# Editing a nanobody against D-ribose pyranase

The target is a bacterial D-ribose pyranase.

Target sequence: MKKKGILNGPLSKVVASLGHTDRLVICDSGLPIPRNSEVIDISLTKNIPRFVDTLKIILEELAVEEAIIAVEIEKKNKMVLNEINSLINGIKIKKIPHEKFKELTRQNGTTVFVRTGEATPYANIILVAGVTFN

Starting nanobody, numbered sequentially along the chain: QVQLQESGGGLVQAGGSLRLSCVASGRSFILENAVWFRQAPGKERKFVAAIADTLLYYAESVKGRFTISRDNAKNTVHLQMNSLKPEDTAVYYCHSLDLRTHERYWGKGTQVTVSS

This is the structural model for those sequences.
Amino acid sequence: MKKKGILNGPLSKVVASLGHTDRLVICDSGLPIPRNSEVIDISLTKNIPRFVDTLKIILEELAVEEAIIAVEIEKKNKMVLNEINSLINGIKIKKIPHEKFKELTRQNGTTVFVRTGEATPYANIILVAGVTFN
Amino acid sequence: QVQLQESGGGLVQAGGSLRLSCVASGRSFILENAVWFRQAPGKERKFVAAIADTLLYYAESVKGRFTISRDNAKNTVHLQMNSLKPEDTAVYYCHSLDLRTHERYWGKGTQVTVSS
Repeated sequence: MKKKGILNGPLSKVVASLGHTDRLVICDSGLPIPRNSEVIDISLTKNIPRFVDTLKIILEELAVEEAIIAVEIEKKNKMVLNEINSLINGIKIKKIPHEKFKELTRQNGTTVFVRTGEATPYANIILVAGVTFN
Repeated sequence: QVQLQESGGGLVQAGGSLRLSCVASGRSFILENAVWFRQAPGKERKFVAAIADTLLYYAESVKGRFTISRDNAKNTVHLQMNSLKPEDTAVYYCHSLDLRTHERYWGKGTQVTVSS
């Protein structure tokens, strides 16, 4: 569910509409997205916006109870992994093989994709929406 | 039909300033993001600056001199260009993505010429 913050346009509307356990996928420029998925493509040009910048803004707006990333990021994209760890405190981060990650993004349920301009490998995260009580 | 129109280019002395504007025409298009590119004669088009929601990005060659901003009330994006150098001479293009339709739009460009 959406917390308070500054996000405009379609992204803000989607974040505000996520219910408990709905999923938001923030992805790099290359992640395959299933047909007929709800996609907000914000990629303006190569590496713009960056994955981690997008994640930071979304985490300011979305209550998250669990995050899922590909285990391959550990060897192939340590800088992005370090930023993810820095941004996600007190939330369980599950690491799974990238092929299983892709399978999870194809499963039934409410899943929305945010396509960034990120051109570095394995820069993808599944955010499982939590609850907020104001 | 959506069109982007750049303005504010011209001839300026080195060290001077210009402010470029990119205005979107079209009833339902909201200019929420933009990229400025520039292209010098005979060169490839190069990234200058971008605004994506609240995120601002700059090419290293323009950091500290150029500022990108958005005026939501006027559906306009600006590029404030200070401390201009002859190497900033180029045609400047505005590019934007409609987040609702995923269509991409380009302006026709505005010439910036910086004399030494």

All structures and binding effects described here come from computer prediction, not from experiments.

## 1. V35Y and D53E

The binder's Val35, in CDR1, rests against target Leu44. Its Asp53, in CDR2, touches target Leu7 and hydrogen-bonds to the backbone of Asn8. What happens when both grow larger?

The candidate ranks far worse than the starting design, which remains the running best. The model finds no reliable binding position, so there are no new contacts to read, and this pair cannot show which edit is responsible.

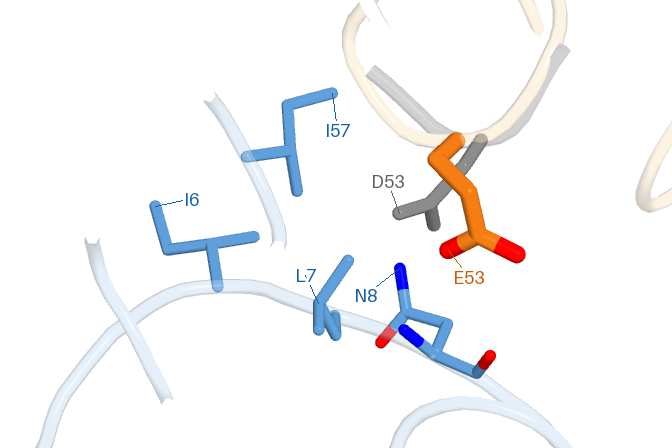
D53E overlaid on the earlier pose near target Leu7 and Asn8, with the old side chain gray, the new one orange and target residues blue. The close-ups each come from a single predicted structure, whose polar contacts are dashed; the text follows the consensus of the predictions, so the two can differ.

## 2. Y57H

Binder Tyr57, in CDR2, lies against target Ile48 and Pro49 and hydrogen-bonds to target Asp53 and the backbone of Arg50. Can histidine do the same work?

Binding is predicted to weaken greatly, and the complex becomes uncertain. Histidine's smaller, more polar ring probably cannot both cover the nonpolar residues and reach the hydrogen-bond partners.

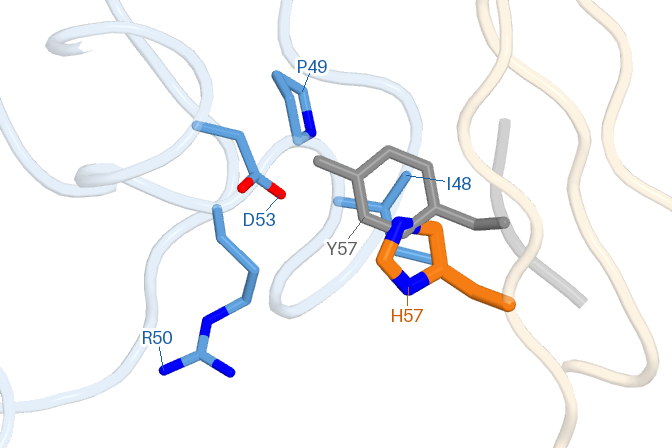
Y57H beside target Ile48, Pro49, Arg50 and Asp53.

## 3. Y57G

Glycine removes the binder's Tyr57 side chain from the target's Ile48, Pro49, Arg50 and Asp53 altogether. How does the design respond?

It ranks much worse, with no dependable placement on the target. Losing both ring and hydroxyl is the likely cause, and glycine may also loosen the binder's backbone.

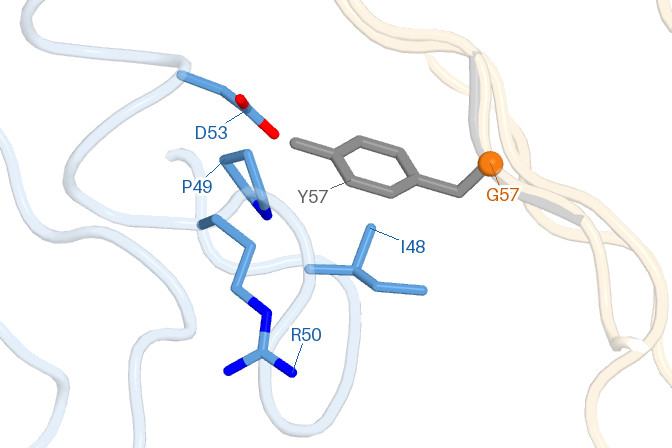
Y57G overlaid on the earlier pose near target Ile48, Pro49, Arg50 and Asp53.

## 4. D53R

The binder's Asp53 is a short acid that meets target Leu7 and the Asn8 backbone. What does a long, positive side chain do here?

The modelled interaction gets far weaker, and no convincing complex emerges. Aspartate can accept a hydrogen bond from a backbone NH, which arginine's side chain cannot, and the extra length may crowd this loop.

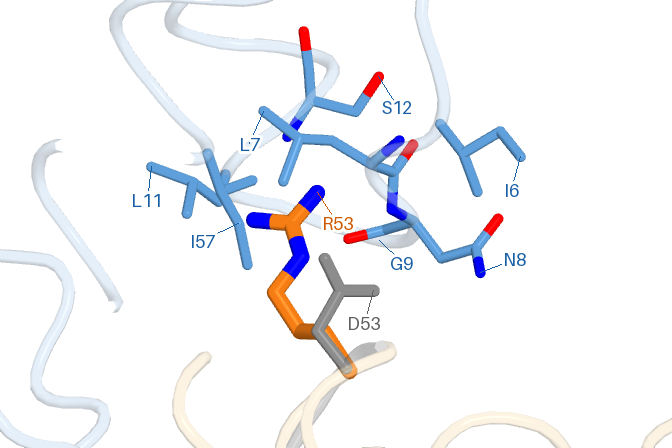
D53R overlaid on the earlier pose near target Ile6, Leu7, Asn8 and Gly9.

## 5. A50S

Binder Ala50, in CDR2, sets its methyl group against target Ile48. Does adding a hydroxyl matter?

The candidate ranks far worse, and the model cannot settle how it docks. A polar group may be costly to bury against isoleucine, though no contacts are available to confirm this.

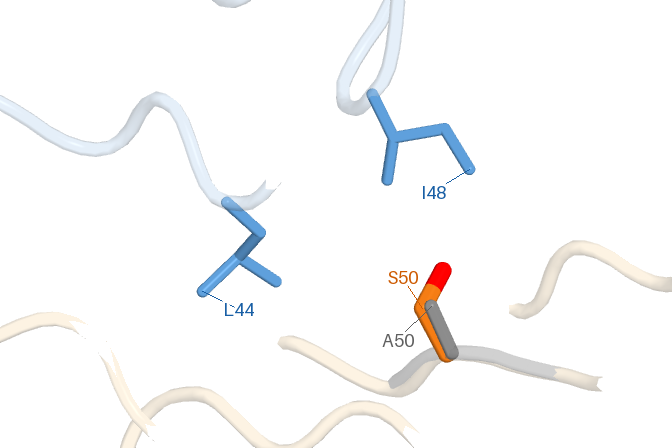
A50S overlaid on the earlier pose near target Leu44 and Ile48.

## 6. D53S and Y57A

These edits shrink two binder residues: Asp53, at target Leu7 and Asn8, and Tyr57, at target Ile48, Pro49, Arg50 and Asp53. What follows from trimming both?

Predicted binding weakens sharply, leaving no trustworthy pose. Given the earlier edits at binder position 57, losing tyrosine could be enough, so serine's own effect stays unknown.

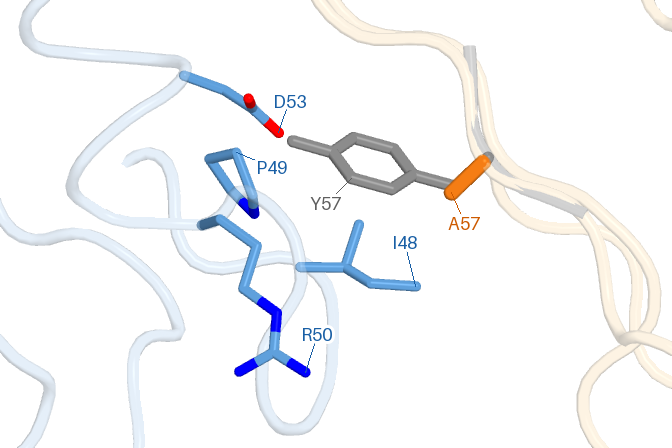
Y57A overlaid on the earlier pose near target Ile48, Pro49, Arg50 and Asp53.

## 7. L97K

Binder Leu97, in CDR3, makes a nonpolar contact with target Ile42. How does a charged side chain compare?

The edit is predicted to strengthen binding, and this candidate becomes the running best. Lys97 forms a salt bridge with target Asp41 and hydrogen-bonds to the backbone and side chain of Ser43. Its flexible chain apparently brings a positive charge to polar partners that leucine cannot use.

Elsewhere, binder Tyr57 adds packing against target Arg50. Binder Glu32 loses its hydrogen bond to the target's Gly9 backbone, and binder Leu99 and Arg100 lose contact with target Pro10.

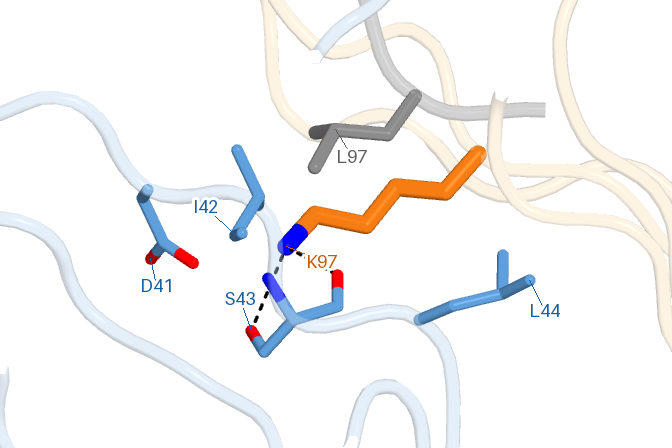
L97K beside target Asp41, Ile42, Ser43 and Leu44.

## 8. Y57R

Binder Tyr57 now lies along target Ile48, Pro49 and Arg50, keeping both hydrogen bonds. Is arginine, also large and able to donate hydrogen bonds, a substitute?

This candidate ranks far below the running best. Arg57 retains only the packing against Ile48 and places its positive charge near target Arg50. Lost contacts and repulsion probably both contribute.

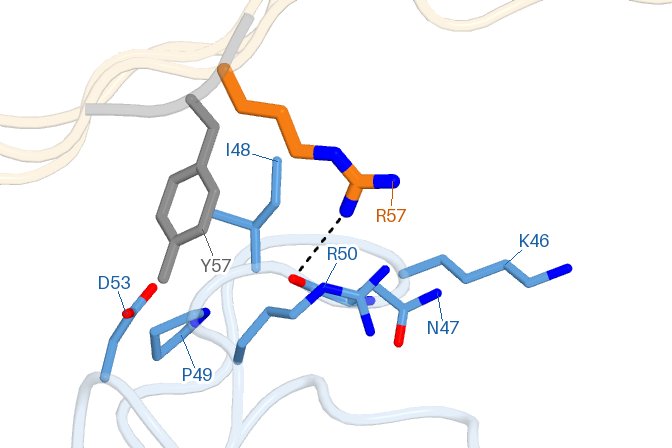
Y57R beside target Ile48, Pro49, Arg50 and Asp53.

## 9. E32K and Y57K

Binder Glu32, in CDR1, no longer has a stable partner, while Tyr57 engages target Ile48, Pro49, Arg50 and Asp53. What do two lysines bring?

The modelled interaction gets much weaker, and the binder's placement is unresolved. Lys57 would repeat the loss of the ring and the positive charge near target Arg50. The effect of E32K cannot be separated out.

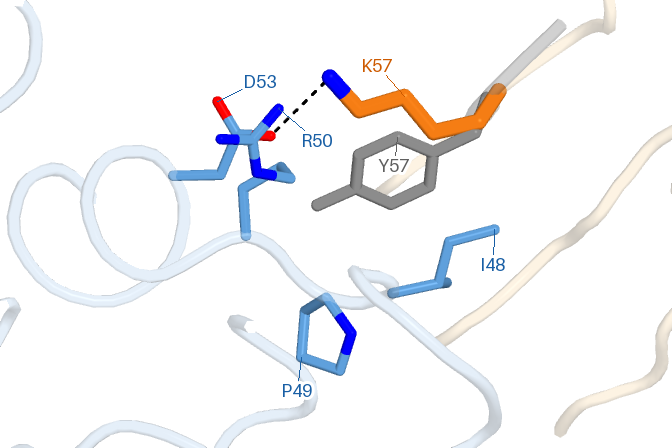
Y57K beside target Ile48, Pro49, Arg50 and Asp53.

## 10. I51F and R104I

Binder Ile51, in CDR2, only grazes target Leu44, and Arg104, in CDR3, hydrogen-bonds to that residue's backbone. How do phenylalanine and isoleucine fare?

The rank hardly moves, so neither edit is kept. Phe51 remains marginal and Ile104 finds no lasting partner. Binder Phe37 gains packing on target Thr45, and binder Lys97 gains it on Leu44 while losing its bond to the Ser43 side chain. These shifts may offset one another.

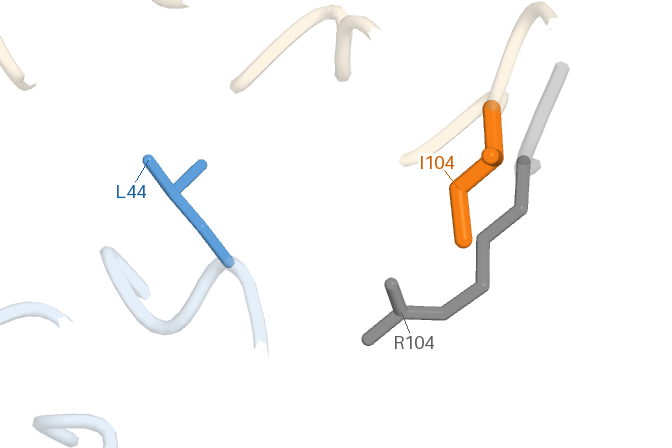
R104I beside target Leu44.

## 11. R100D

Binder Arg100, in CDR3, has had no consistent contact since leaving target Pro10. What does reversing its charge do?

Predicted binding is essentially unchanged, and the running best stands. Asp100 just brushes Pro10, suggesting that neither charge has a useful partner here.

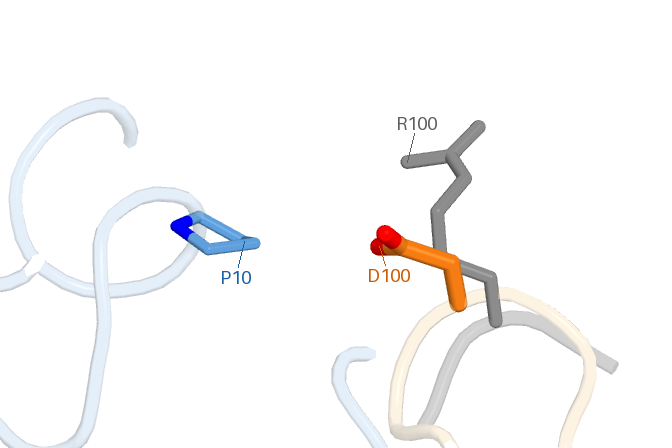
R100D beside target Pro10.

## 12. A52I

Binder Ala52, in CDR2, makes no regular contact with the target. What changes with a larger, branched side chain?

The candidate ranks about level with the running best and is not adopted. Ile52 reaches target Ile42, Leu44 and Pro49, a chemically suitable nonpolar patch. The contacts do not explain why this brings no gain.

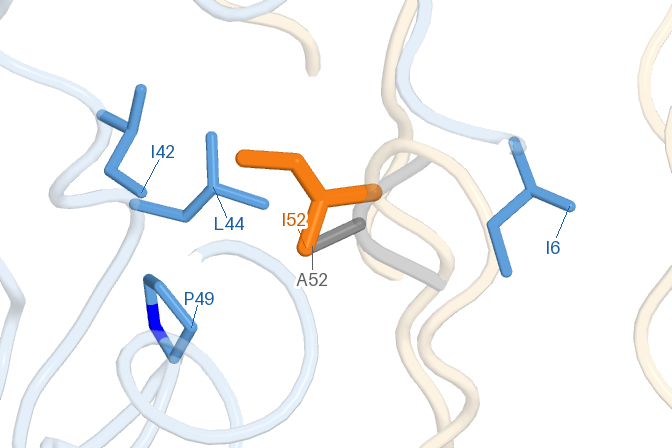
A52I beside target Ile6, Ile42, Leu44 and Pro49.

## 13. D53E and R104H

In the running best, binder Asp53 touches target Ile6 and Leu7 and hydrogen-bonds to the backbones of Leu7 and Asn8. Binder Arg104 bonds to the target's Leu44 backbone. What happens with a longer acid and a shorter base?

The pair is predicted to weaken binding. Glu53 keeps the Leu7 packing and Asn8 bond but loses the other contacts, while His104 only skims Leu44. Since Arg104 was replaced without net cost in candidate 10, a poorer fit of glutamate is plausible, though neither edit is isolated.

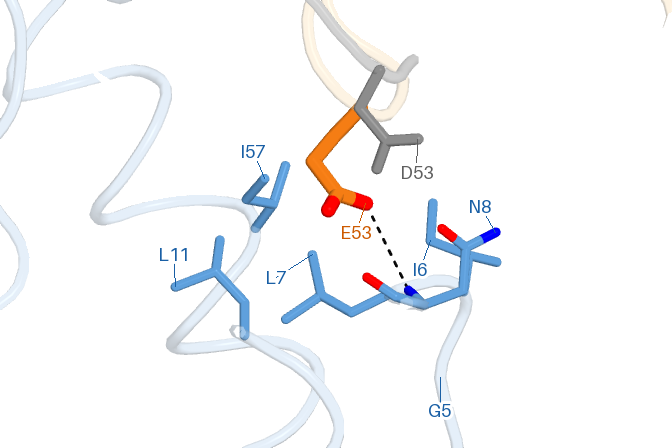
D53E beside target Ile6, Leu7 and Asn8.

## 14. I51T

Binder Ile51 has only a glancing contact with target Leu44. Does a smaller, polar residue make a difference?

The modelled interaction stays much the same, and the edit is set aside. Thr51 is just as peripheral, so this side chain seems to contribute little to the interface.

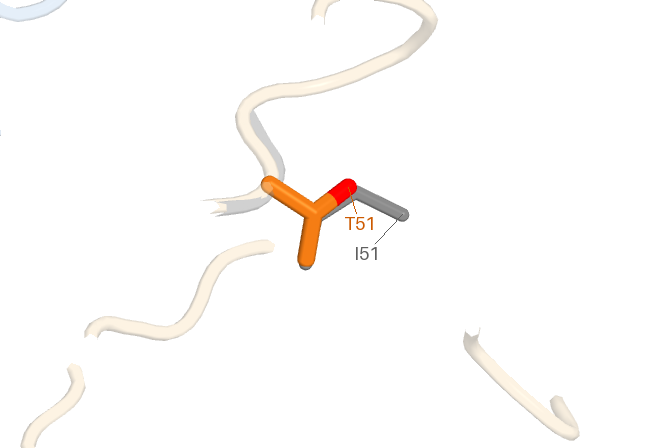
I51T, with no target residue close enough to be drawn.

## 15. A52I and H102Q

Binder Ala52 lacks a steady partner, and His102, in CDR3, leans on target Asp41. What do isoleucine and glutamine do together?

The candidate ranks better, and both edits enter the running best. Ile52 again meets target Ile42, Leu44 and Pro49. Gln102 still packs against Asp41 and adds a hydrogen bond to its backbone. Binder Lys97 also gains a bond to that backbone while losing one to the target's Ser43 side chain, and binder Arg104 gains one to the Ser43 backbone.

Because A52I alone made no clear difference, the gain likely comes from glutamine's flexible amide or from the combination. H102Q is not tested alone.

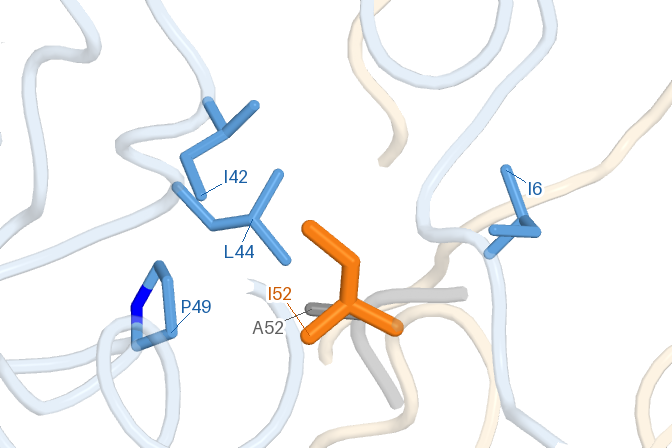
A52I beside target Ile6, Ile42, Leu44 and Pro49.

## 16. Y57R

Binder Tyr57 still packs along target Ile48, Pro49 and Arg50 and bonds to target Asp53 and the Arg50 backbone. How does arginine behave in the updated design?

Predicted binding weakens, though less steeply than in candidate 8, and tyrosine stays. Arg57 touches Ile48 and now forms a salt bridge with target Asp53, but remains close to the like charge of Arg50. The bridge may soften the loss without replacing the ring's broad contact.

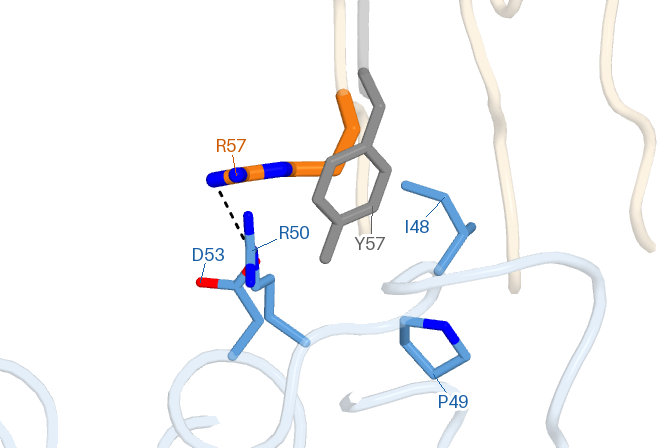
Y57R beside target Ile48, Pro49, Arg50 and Asp53.

## 17. N33Y and K97N

Binder Asn33, in CDR1, touches target Leu44. Binder Lys97 pairs with the charge of target Asp41 and bonds to the Asp41 and Ser43 backbones. What comes of enlarging one and neutralizing the other?

The design ranks far worse. Tyr33 packs against Ile42 and Leu44 and bonds to the Ser43 backbone, while Asn97 keeps only the Asp41 backbone bond. Binder Ala50 loses contact with target Ile48, binder Ile52 loses Leu44, and binder Gln102 loses its hydrogen bond. The missing salt bridge, displacement by the bulky ring, or both could be responsible.

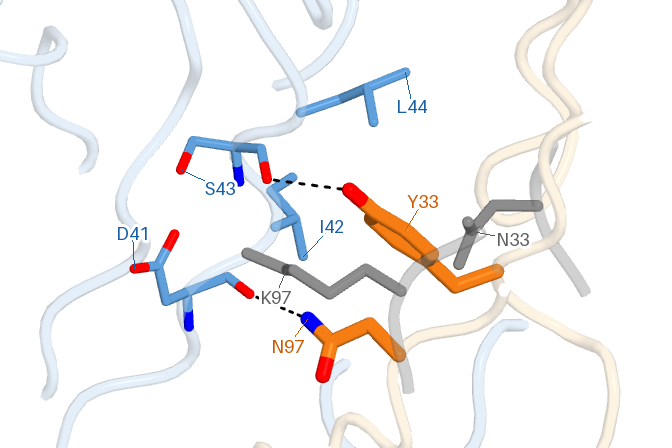
K97N and N33Y beside target Asp41, Ile42, Ser43 and Leu44.

## 18. V35Y

Binder Val35 sits against target Leu44. What does tyrosine do here without an accompanying edit?

The modelled interaction gets far weaker, with no credible docking position, and valine stays. There is probably too little room for the ring, so this edit could also account for the result of candidate 1.

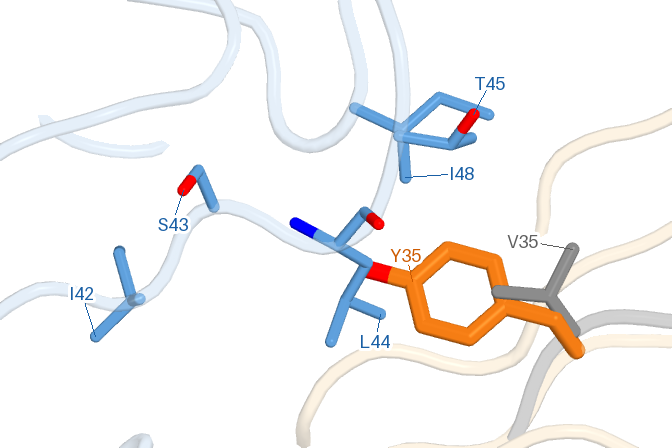
V35Y overlaid on the earlier pose near target Ser43, Leu44, Thr45 and Ile48.

## The overall best design

Candidate 15, carrying A52I, L97K and H102Q, ranks far better than the starting nanobody, and its interface is predicted with confidence.

Final sequence: QVQLQESGGGLVQAGGSLRLSCVASGRSFILENAVWFRQAPGKERKFVAAIIDTLLYYAESVKGRFTISRDNAKNTVHLQMNSLKPEDTAVYYCHSKDLRTQERYWGKGTQVTVSS

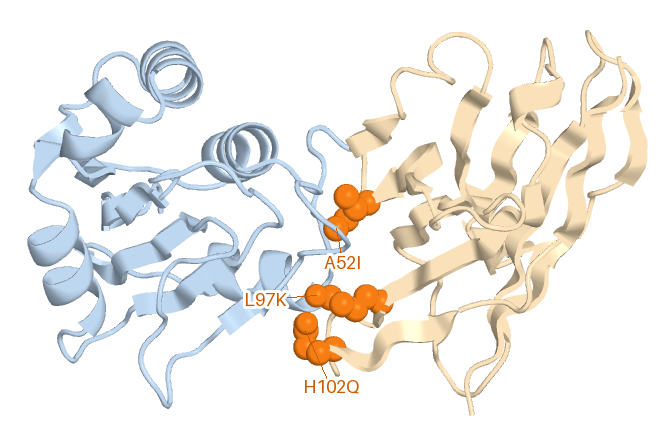
The whole final complex, with the target pale blue, the binder pale orange and side chains that differ from the start as orange spheres.

## What this target wants from a binder

The predictions favor close nonpolar packing around target Ile42, Leu44, Ile48 and Pro49. Binder Asn33 and Val35 meet Leu44, Ala50 meets Ile48, Leu99 meets Ile42, and Ile52 spans the patch. The binder's framework residues Phe37 and Phe47 cover target Thr45 and Ile48, while binder Leu55 rests on target Asp53 and Ile57. Avoid a bulky ring at binder position 35 and a hydroxyl at 50.

At binder position 57, they favor tyrosine, which combines broad packing with hydrogen bonds to target Asp53 and the Arg50 backbone. Every candidate with a smaller or positive residue there ranks worse. Aspartate is the safest choice at binder position 53, where arginine ranks far worse, although it is not among the final model's steady contacts.

Along target Asp41 to Leu44, the predictions favor long polar side chains: binder Lys97 for the salt bridge and backbone hydrogen bonds, and Gln102, in company with Ile52, for another backbone bond. Binder Arg104 adds further bonds but appears less essential, and binder positions 51 and 100 seem largely indifferent to the edits tried.